# Fitting a nanobody to the strands and loops of a DUF7683 domain

A protein surface that mixes nonpolar side chains, acidic groups and exposed backbone poses a chemical problem. Covering the nonpolar parts is favorable, but every polar group stripped of water needs a new partner. Our target, a DUF7683 domain-containing protein from Vibrio (possibly just one domain of it), presents such a surface to a nanobody.

Target sequence: MKVCRSITQFSNQTEEYLGEYLLNSFDLPLFQEKFEETDSNDPMYACYPVREIHISFLSSYLDEKIQWDFEKYSYFLEATSI

Starting nanobody: QVQLVESGGGLVQAGGSLRLSCAASGFTFSIIQMGWYRQAPGKQRELVAAIRGVGATLYADFVEGRFTISRGNAKNTVYLQMNSLSVEDTAVYYCATLARDADGPFRNYWGQGTQVTVSS

Predicted structure:
Amino acid sequence: MKVCRSITQFSNQTEEYLGEYLLNSFDLPLFQEKFEETDSNDPMYACYPVREIHISFLSSYLDEKIQWDFEKYSYFLEATSI
Amino acid sequence: QVQLVESGGGLVQAGGSLRLSCAASGFTFSIIQMGWYRQAPGKQRELVAAIRGVGATLYADFVEGRFTISRGNAKNTVYLQMNSLSVEDTAVYYCATLARDADGPFRNYWGQGTQVTVSS
């Protein structure tokens, strides 16, 4: 089964889903390290919060520049079956 | 306080079906991915299926079309319909979600688990 990886964006005020940004590539060991997933067998299908410390790391995996605003928005790394 | 309560486990013969339910409280269901994980004795916990607030789903490869995750009409309930069960599906099944305490960080919350036992 193939999965799509993305950064999802939600409004902190309304809690509504606002959209997502697709990752153009994914390196599981590096993402496990950066997001502190200690189980090397975990494929990271769970939802992981994105924080300011992840911005630089994520930049090389995204074609779009995200206008990050952690006061207004919450962002998550998510996987979806395609 | 975030709480997750699983139900619907039990003993079933191979080839049979079970429907698991997870009732969640203490957070807004619409923001957060909810999922089902399982753990067999001596094995690590593994994802079975997940559903995002907007309805998109994710299934582990071993599910092979046999299970379906869905949201209930109640805002904070998630179901796992398990069909064509085999002995290899025997495990404790856990509901999990990503949520935050008040002003704290987001973290994963887990229910207590419900046992599914498939007899040959």

All structures and outcomes here are computed predictions, and real binding may differ. Numbering is sequential along each chain and follows no antibody scheme. The nanobody's binding loops are CDR1, CDR2 and CDR3. Each variant is made from, and compared with, the best design so far, called the parent sequence.

## Contacts across the binding loops

The Ala56→Pro variant is predicted to bind worse and is dropped. In the parent sequence, this CDR2 alanine only grazes the target's Thr80. With proline, no reliable binding arrangement emerges. Proline restricts the backbone and lacks an amide hydrogen, so it may disturb the loop's shape.

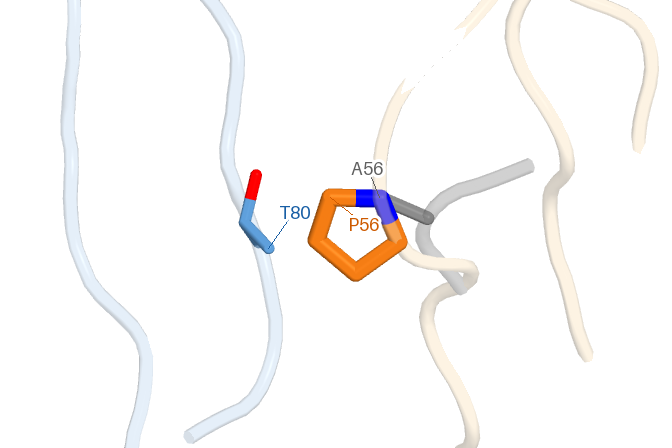
Ala56→Pro beside target Thr80, with the old side chain in gray, the new one in orange and target residues in blue. In every panel, a dashed line is a polar contact in that particular model; a bond that most other predictions lack is treated as absent in the text.

The binder is next altered by Gln33→Arg, and its predicted grip stays about the same. This CDR1 glutamine rests against the target's Cys47 and hydrogen-bonds to its backbone. Arginine bonds to the backbone of target Tyr45 instead, touches Ala46 and Cys47, and forms a salt bridge with Glu78. Meanwhile, binder Leu98 loses target Pro49. Gains and losses may cancel, and Gln33 stays.

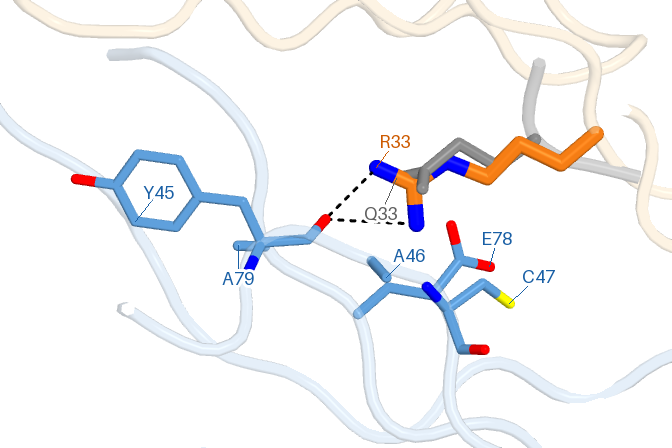
Gln33→Arg among target Tyr45, Ala46, Cys47 and Glu78.

For Thr28→Ile with Leu98→Met, the prediction is essentially no change in binding. Binder position 28 gives up a marginal contact with target Glu15. In CDR3, methionine keeps leucine's contacts with target Cys47 and Pro49 but loses Phe76, while binder Phe106 gains target Ser74. Neither mutation is carried forward.

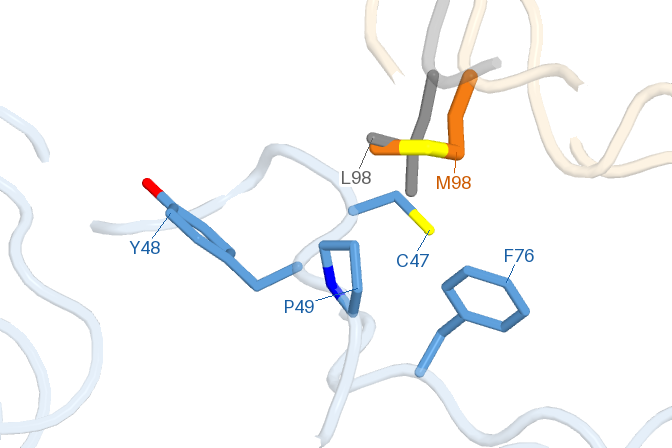
Leu98→Met near target Cys47, Pro49 and Phe76.

Once Leu58→Ile is introduced, the nanobody is predicted to bind far more tightly, and this becomes the parent sequence. Both side chains, in CDR2, lie against target Val3, Tyr45, Ala79, Thr80 and Ser81. Elsewhere, binder Asp61 gains a hydrogen bond to target Tyr45, and binder Phe106 reaches target Ser74.

Why should an isomer matter so much? Isoleucine branches at its β-carbon, which favors an extended backbone, and its neighbors Thr57 and Tyr59 both use their backbones to hydrogen-bond with target Ser81. The branch plausibly steadies this strand-like stretch.

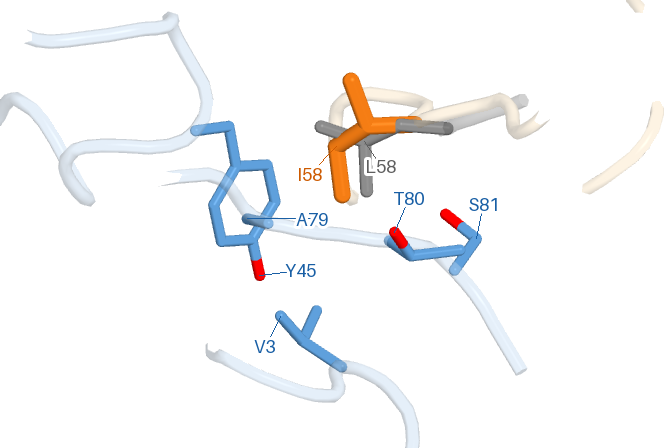
Leu58→Ile against target Val3, Tyr45, Ala79, Thr80 and Ser81.

## The patch around target Cys47 and Phe76

The variant combining Leu98→Arg and Phe106→Pro is dropped, with far worse predicted binding. In the parent sequence, Leu98 covers target Cys47, Pro49 and Phe76, and Phe106 covers target Ser74 and Phe76. The variant cannot be placed on the target with confidence. A charge on a largely nonpolar patch, the lost ring or a constrained backbone could each contribute.

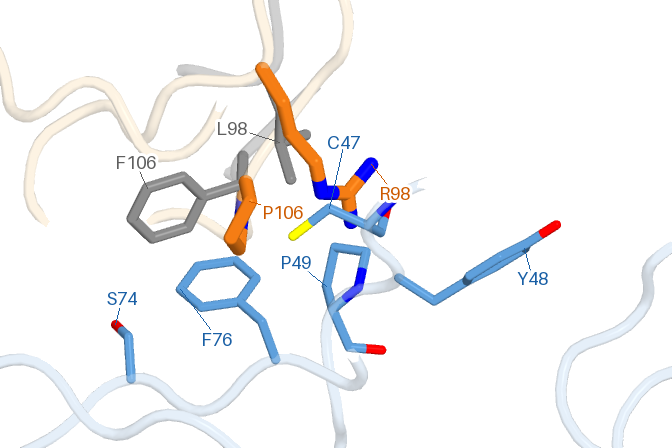
Leu98→Arg and Phe106→Pro, laid onto the parent's pose, near target Cys47, Pro49, Ser74 and Phe76.

Altering the binder by Leu98→Gln loosens its predicted grip. Glutamine still touches target Cys47 and adds a hydrogen bond to its backbone, but it leaves Pro49 and Phe76. The new bond apparently does not repay the lost nonpolar packing.

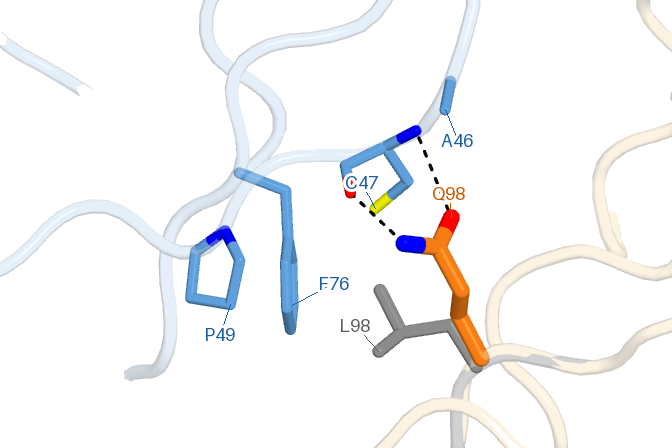
Leu98→Gln with target Ala46, Cys47, Pro49 and Phe76.

Consider Gln33→Arg again, now with Ile58 in place: the prediction is reduced binding. In this parent sequence, glutamine simply leans on target Cys47. Arginine again touches target Ala46 and Cys47, bonds to the Tyr45 backbone and pairs with Glu78. Binder Asp61 and Arg100 also gain contacts with target Tyr45 and Asn12, respectively. These additions do not explain the decline, a reminder that more contacts need not mean a better design.

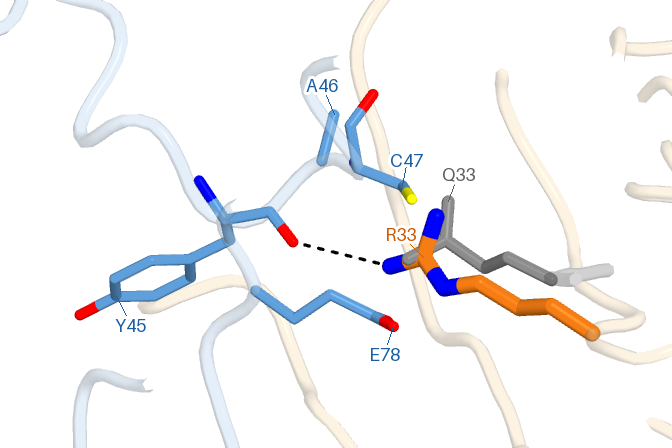
Gln33→Arg beside target Tyr45, Ala46, Cys47 and Glu78.

With Thr57→Ser and Phe106→Met introduced, the nanobody is expected to be a weaker binder. Serine preserves the backbone hydrogen bond to target Ser81, while methionine keeps target Phe76 but loses Ser74. Binder Ile32, Gln33 and Gln44 also lose their packing against target Phe76, Cys47 and Asp39, respectively. Either the missing β-branch or the missing ring could be responsible.

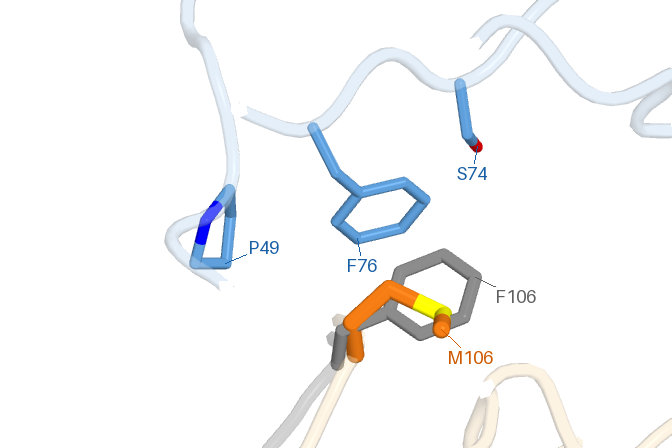
Phe106→Met near target Pro49, Ser74 and Phe76.

## CDR1 and the target loop at Glu15

The Phe29→Arg variant is predicted to bind better and is kept as the parent sequence. Phenylalanine merely lies against target Glu15, whereas arginine forms a salt bridge with it. Binder Arg100 also gains a hydrogen bond to target Ser74. A positive side chain seems a better partner for this carboxylate than an aromatic ring.

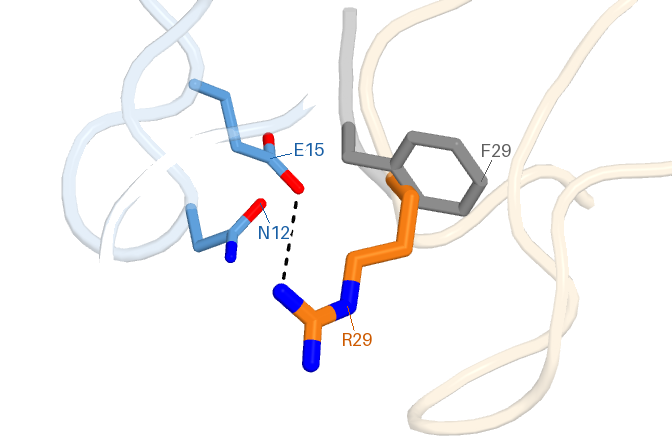
Phe29→Arg beside target Asn12 and Glu15.

The binder is then altered by Arg29→Met, which loosens its modelled grip. Methionine touches target Glu15 without pairing with its charge, and the bond from binder Arg100 to target Ser74 disappears. This suggests that a long, flexible chain is not enough without the charge, and Arg29 stays.

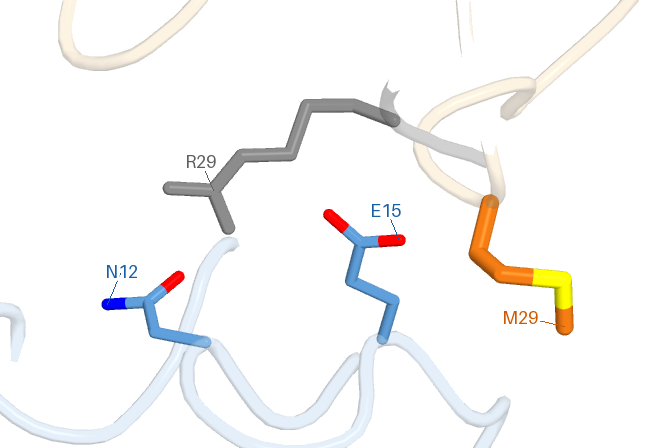
Arg29→Met beside target Asn12 and Glu15.

## The target strand ending at Ser81 and its surroundings

For Ile58→Val with Tyr59→His, the prediction is enhanced binding, and both enter the parent sequence. Valine, also β-branched, retains target Tyr45, Ala79 and Thr80 but no longer reaches Val3 or Ser81. Histidine keeps the backbone hydrogen bond that tyrosine makes to target Ser81. The binder's framework Leu47 gains target Ala46, while its Arg100 loses the bond to target Ser74. Neither mutation can be credited alone.

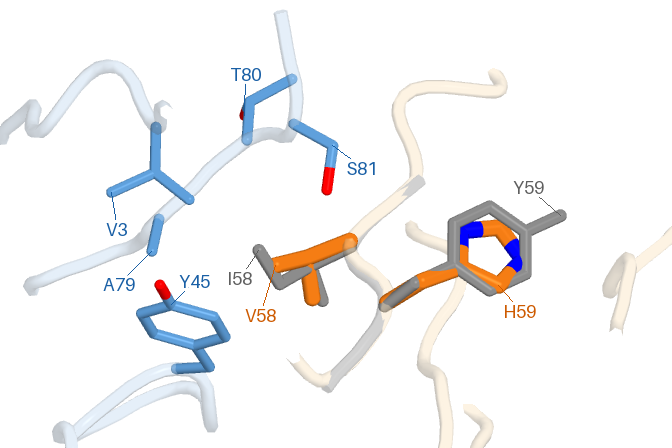
Ile58→Val and Tyr59→His with target Val3, Tyr45, Ala79, Thr80 and Ser81.

Once Thr57→Asn is introduced, predicted binding becomes far weaker. Threonine pairs backbone to backbone with target Ser81, but asparagine finds no consistent partner. The nanobody shifts, losing the Arg29 salt bridge to target Glu15, the Arg52 bond to the backbone of target Tyr45, and the Val58 contact with target Ala79. Serine preserved the backbone pairing earlier, so a small hydroxyl-bearing side chain may support a local geometry that asparagine does not.

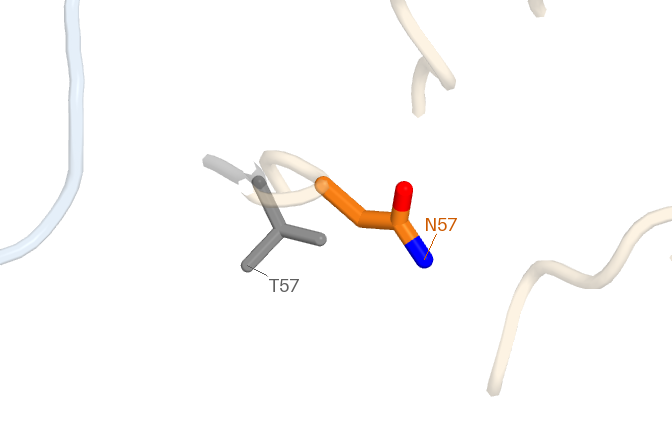
Thr57→Asn, with no target residue near enough to be drawn.

The variant carrying Gln33→Tyr and Ala56→Gly is predicted to bind worse and is set aside. Tyrosine touches target Ala46 and Cys47 but lacks glutamine's hydrogen bond to the Cys47 backbone. Glycine, like alanine, only brushes target Thr80. Binder Arg52 trades its bonds to the backbones of target Tyr45 and Ala79 for a salt bridge with Glu20. Binder Leu47 loses target Ala46, while binder Arg100 gains bonds to target Asn12 and Ser74. The lost backbone bonds may outweigh these gains, though either mutation could be the cause.

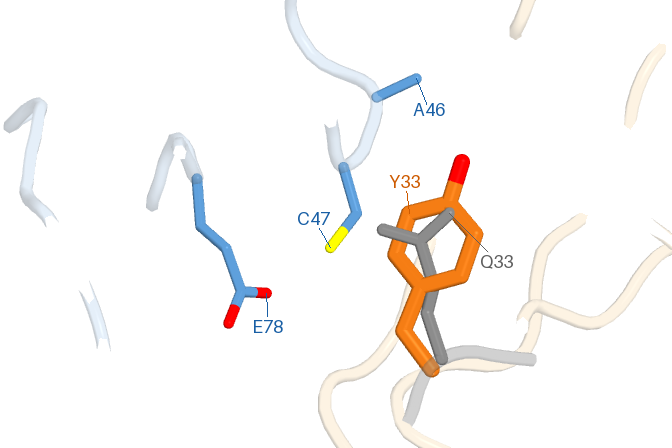
Gln33→Tyr near target Ala46, Cys47 and Glu78.

Altering the binder by Val58→Leu and His59→Tyr greatly loosens its predicted grip. Both positions keep their target partners, yet binder Gln33 leaves target Cys47 and binder Arg52 loses its bond to the backbone of target Tyr45. The mutations are not separated here, but the result agrees with the earlier preference for isoleucine over leucine.

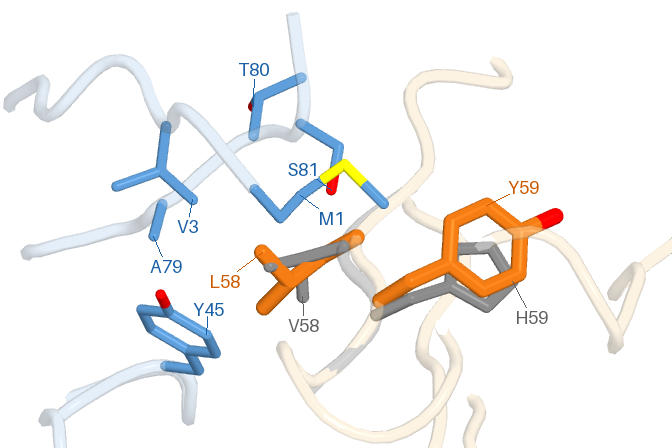
Val58→Leu and His59→Tyr with target Tyr45, Ala79, Thr80 and Ser81.

Take Ala56→Ser together with Val58→Thr: the predicted effect is reduced binding. Serine only skims target Glu78 and Thr80. Threonine keeps target Tyr45 and Ala79 and adds a hydrogen bond to the Ala79 backbone, but loses Thr80. Since threonine is nearly valine's shape, position 58 may need nonpolar character as well as branching, although serine could share the blame.

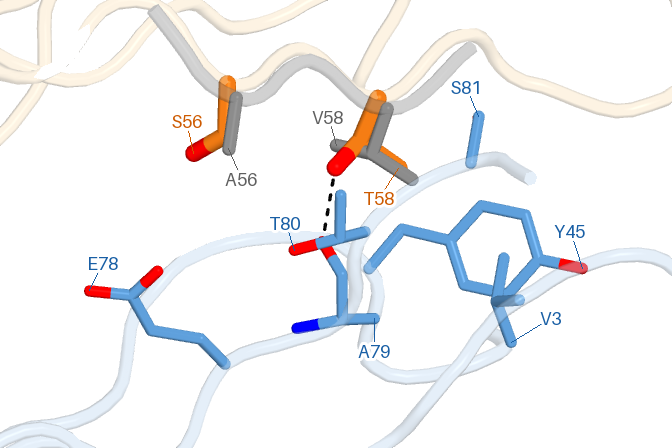
Ala56→Ser and Val58→Thr near target Tyr45, Glu78, Ala79 and Thr80.

## The rim near target Asn12 and Glu15

Once Arg100→Lys and Pro105→Trp are introduced in CDR3, the nanobody is predicted to be a weaker binder. Lysine, like arginine, makes only glancing contact with target Asn12 and Ser74, and neither residue at 105 engages the target consistently. Binder Asp61 loses its contact with target Met1. The contacts explain little here, though a change in loop shape is possible.

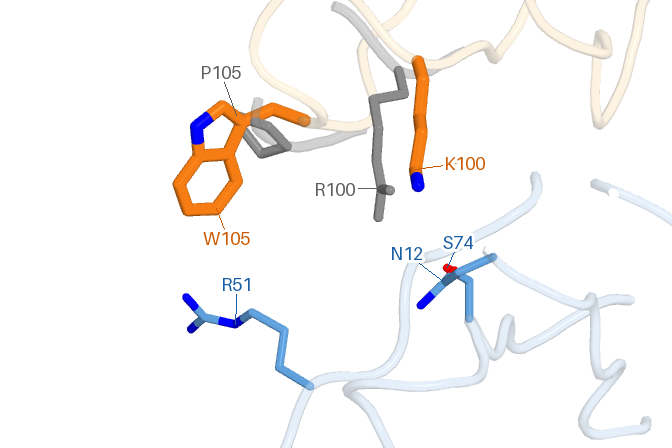
Arg100→Lys and Pro105→Trp with target Asn12, Arg51 and Ser74.

The variant with Arg29→Glu and Thr57→Asn is predicted to bind far worse and is dropped. The parent residues supply the salt bridge to target Glu15 and the backbone pairing with target Ser81, while the variant has no trustworthy placement. Glutamate should repel Glu15, but Thr57→Asn is very damaging alone, so the cost of reversing the charge is unknown.

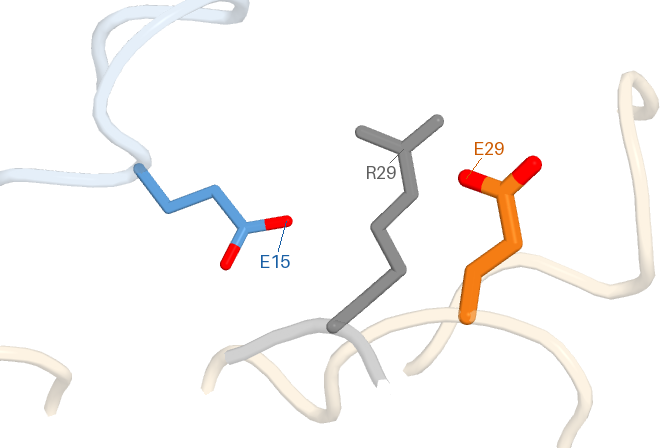
Arg29→Glu beside target Glu15.

## The interface as a whole

The best design carries Phe29→Arg, Leu58→Val and Tyr59→His, and is predicted to bind far better than the starting nanobody, with a confidently modelled interface.

Final sequence: QVQLVESGGGLVQAGGSLRLSCAASGFTRSIIQMGWYRQAPGKQRELVAAIRGVGATVHADFVEGRFTISRGNAKNTVYLQMNSLSVEDTAVYYCATLARDADGPFRNYWGQGTQVTVSS

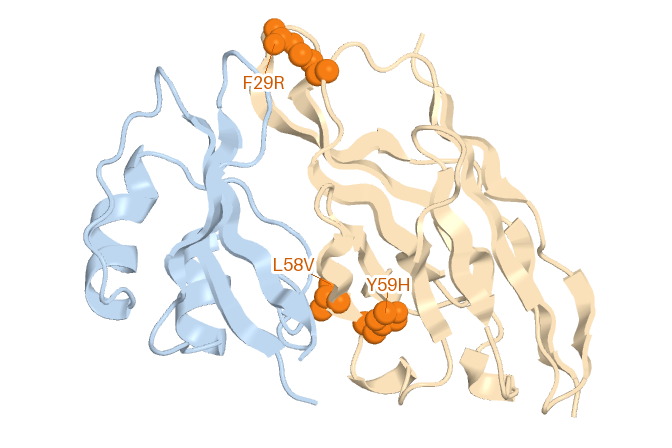
The final complex, with the target in pale blue, the binder in pale orange and side chains that differ from the start as orange spheres.

Along the target's terminal strand, the predictions favor threonine at binder position 57, its backbone paired with target Ser81. At 58 they favor a nonpolar, β-branched residue, valine or isoleucine, against target Tyr45, Ala79 and Thr80. Binder position 59 bonds through its backbone as either histidine or tyrosine. Nearby, binder Arg52, never varied, pairs with target Glu78 and bonds to the target backbone.

In CDR1, they favor arginine at 29 opposite target Glu15, and glutamine at 33 against target Cys47. In CDR3, they favor nonpolar Leu98 and Phe106 over target Phe76, with methionine apparently tolerated at 98.

On the binder, the predictions argue against proline at 56, asparagine at 57, leucine at 58, a polar residue at 98 and loss of the positive charge at 29. They also discourage giving up nonpolar packing just to add a hydrogen bond.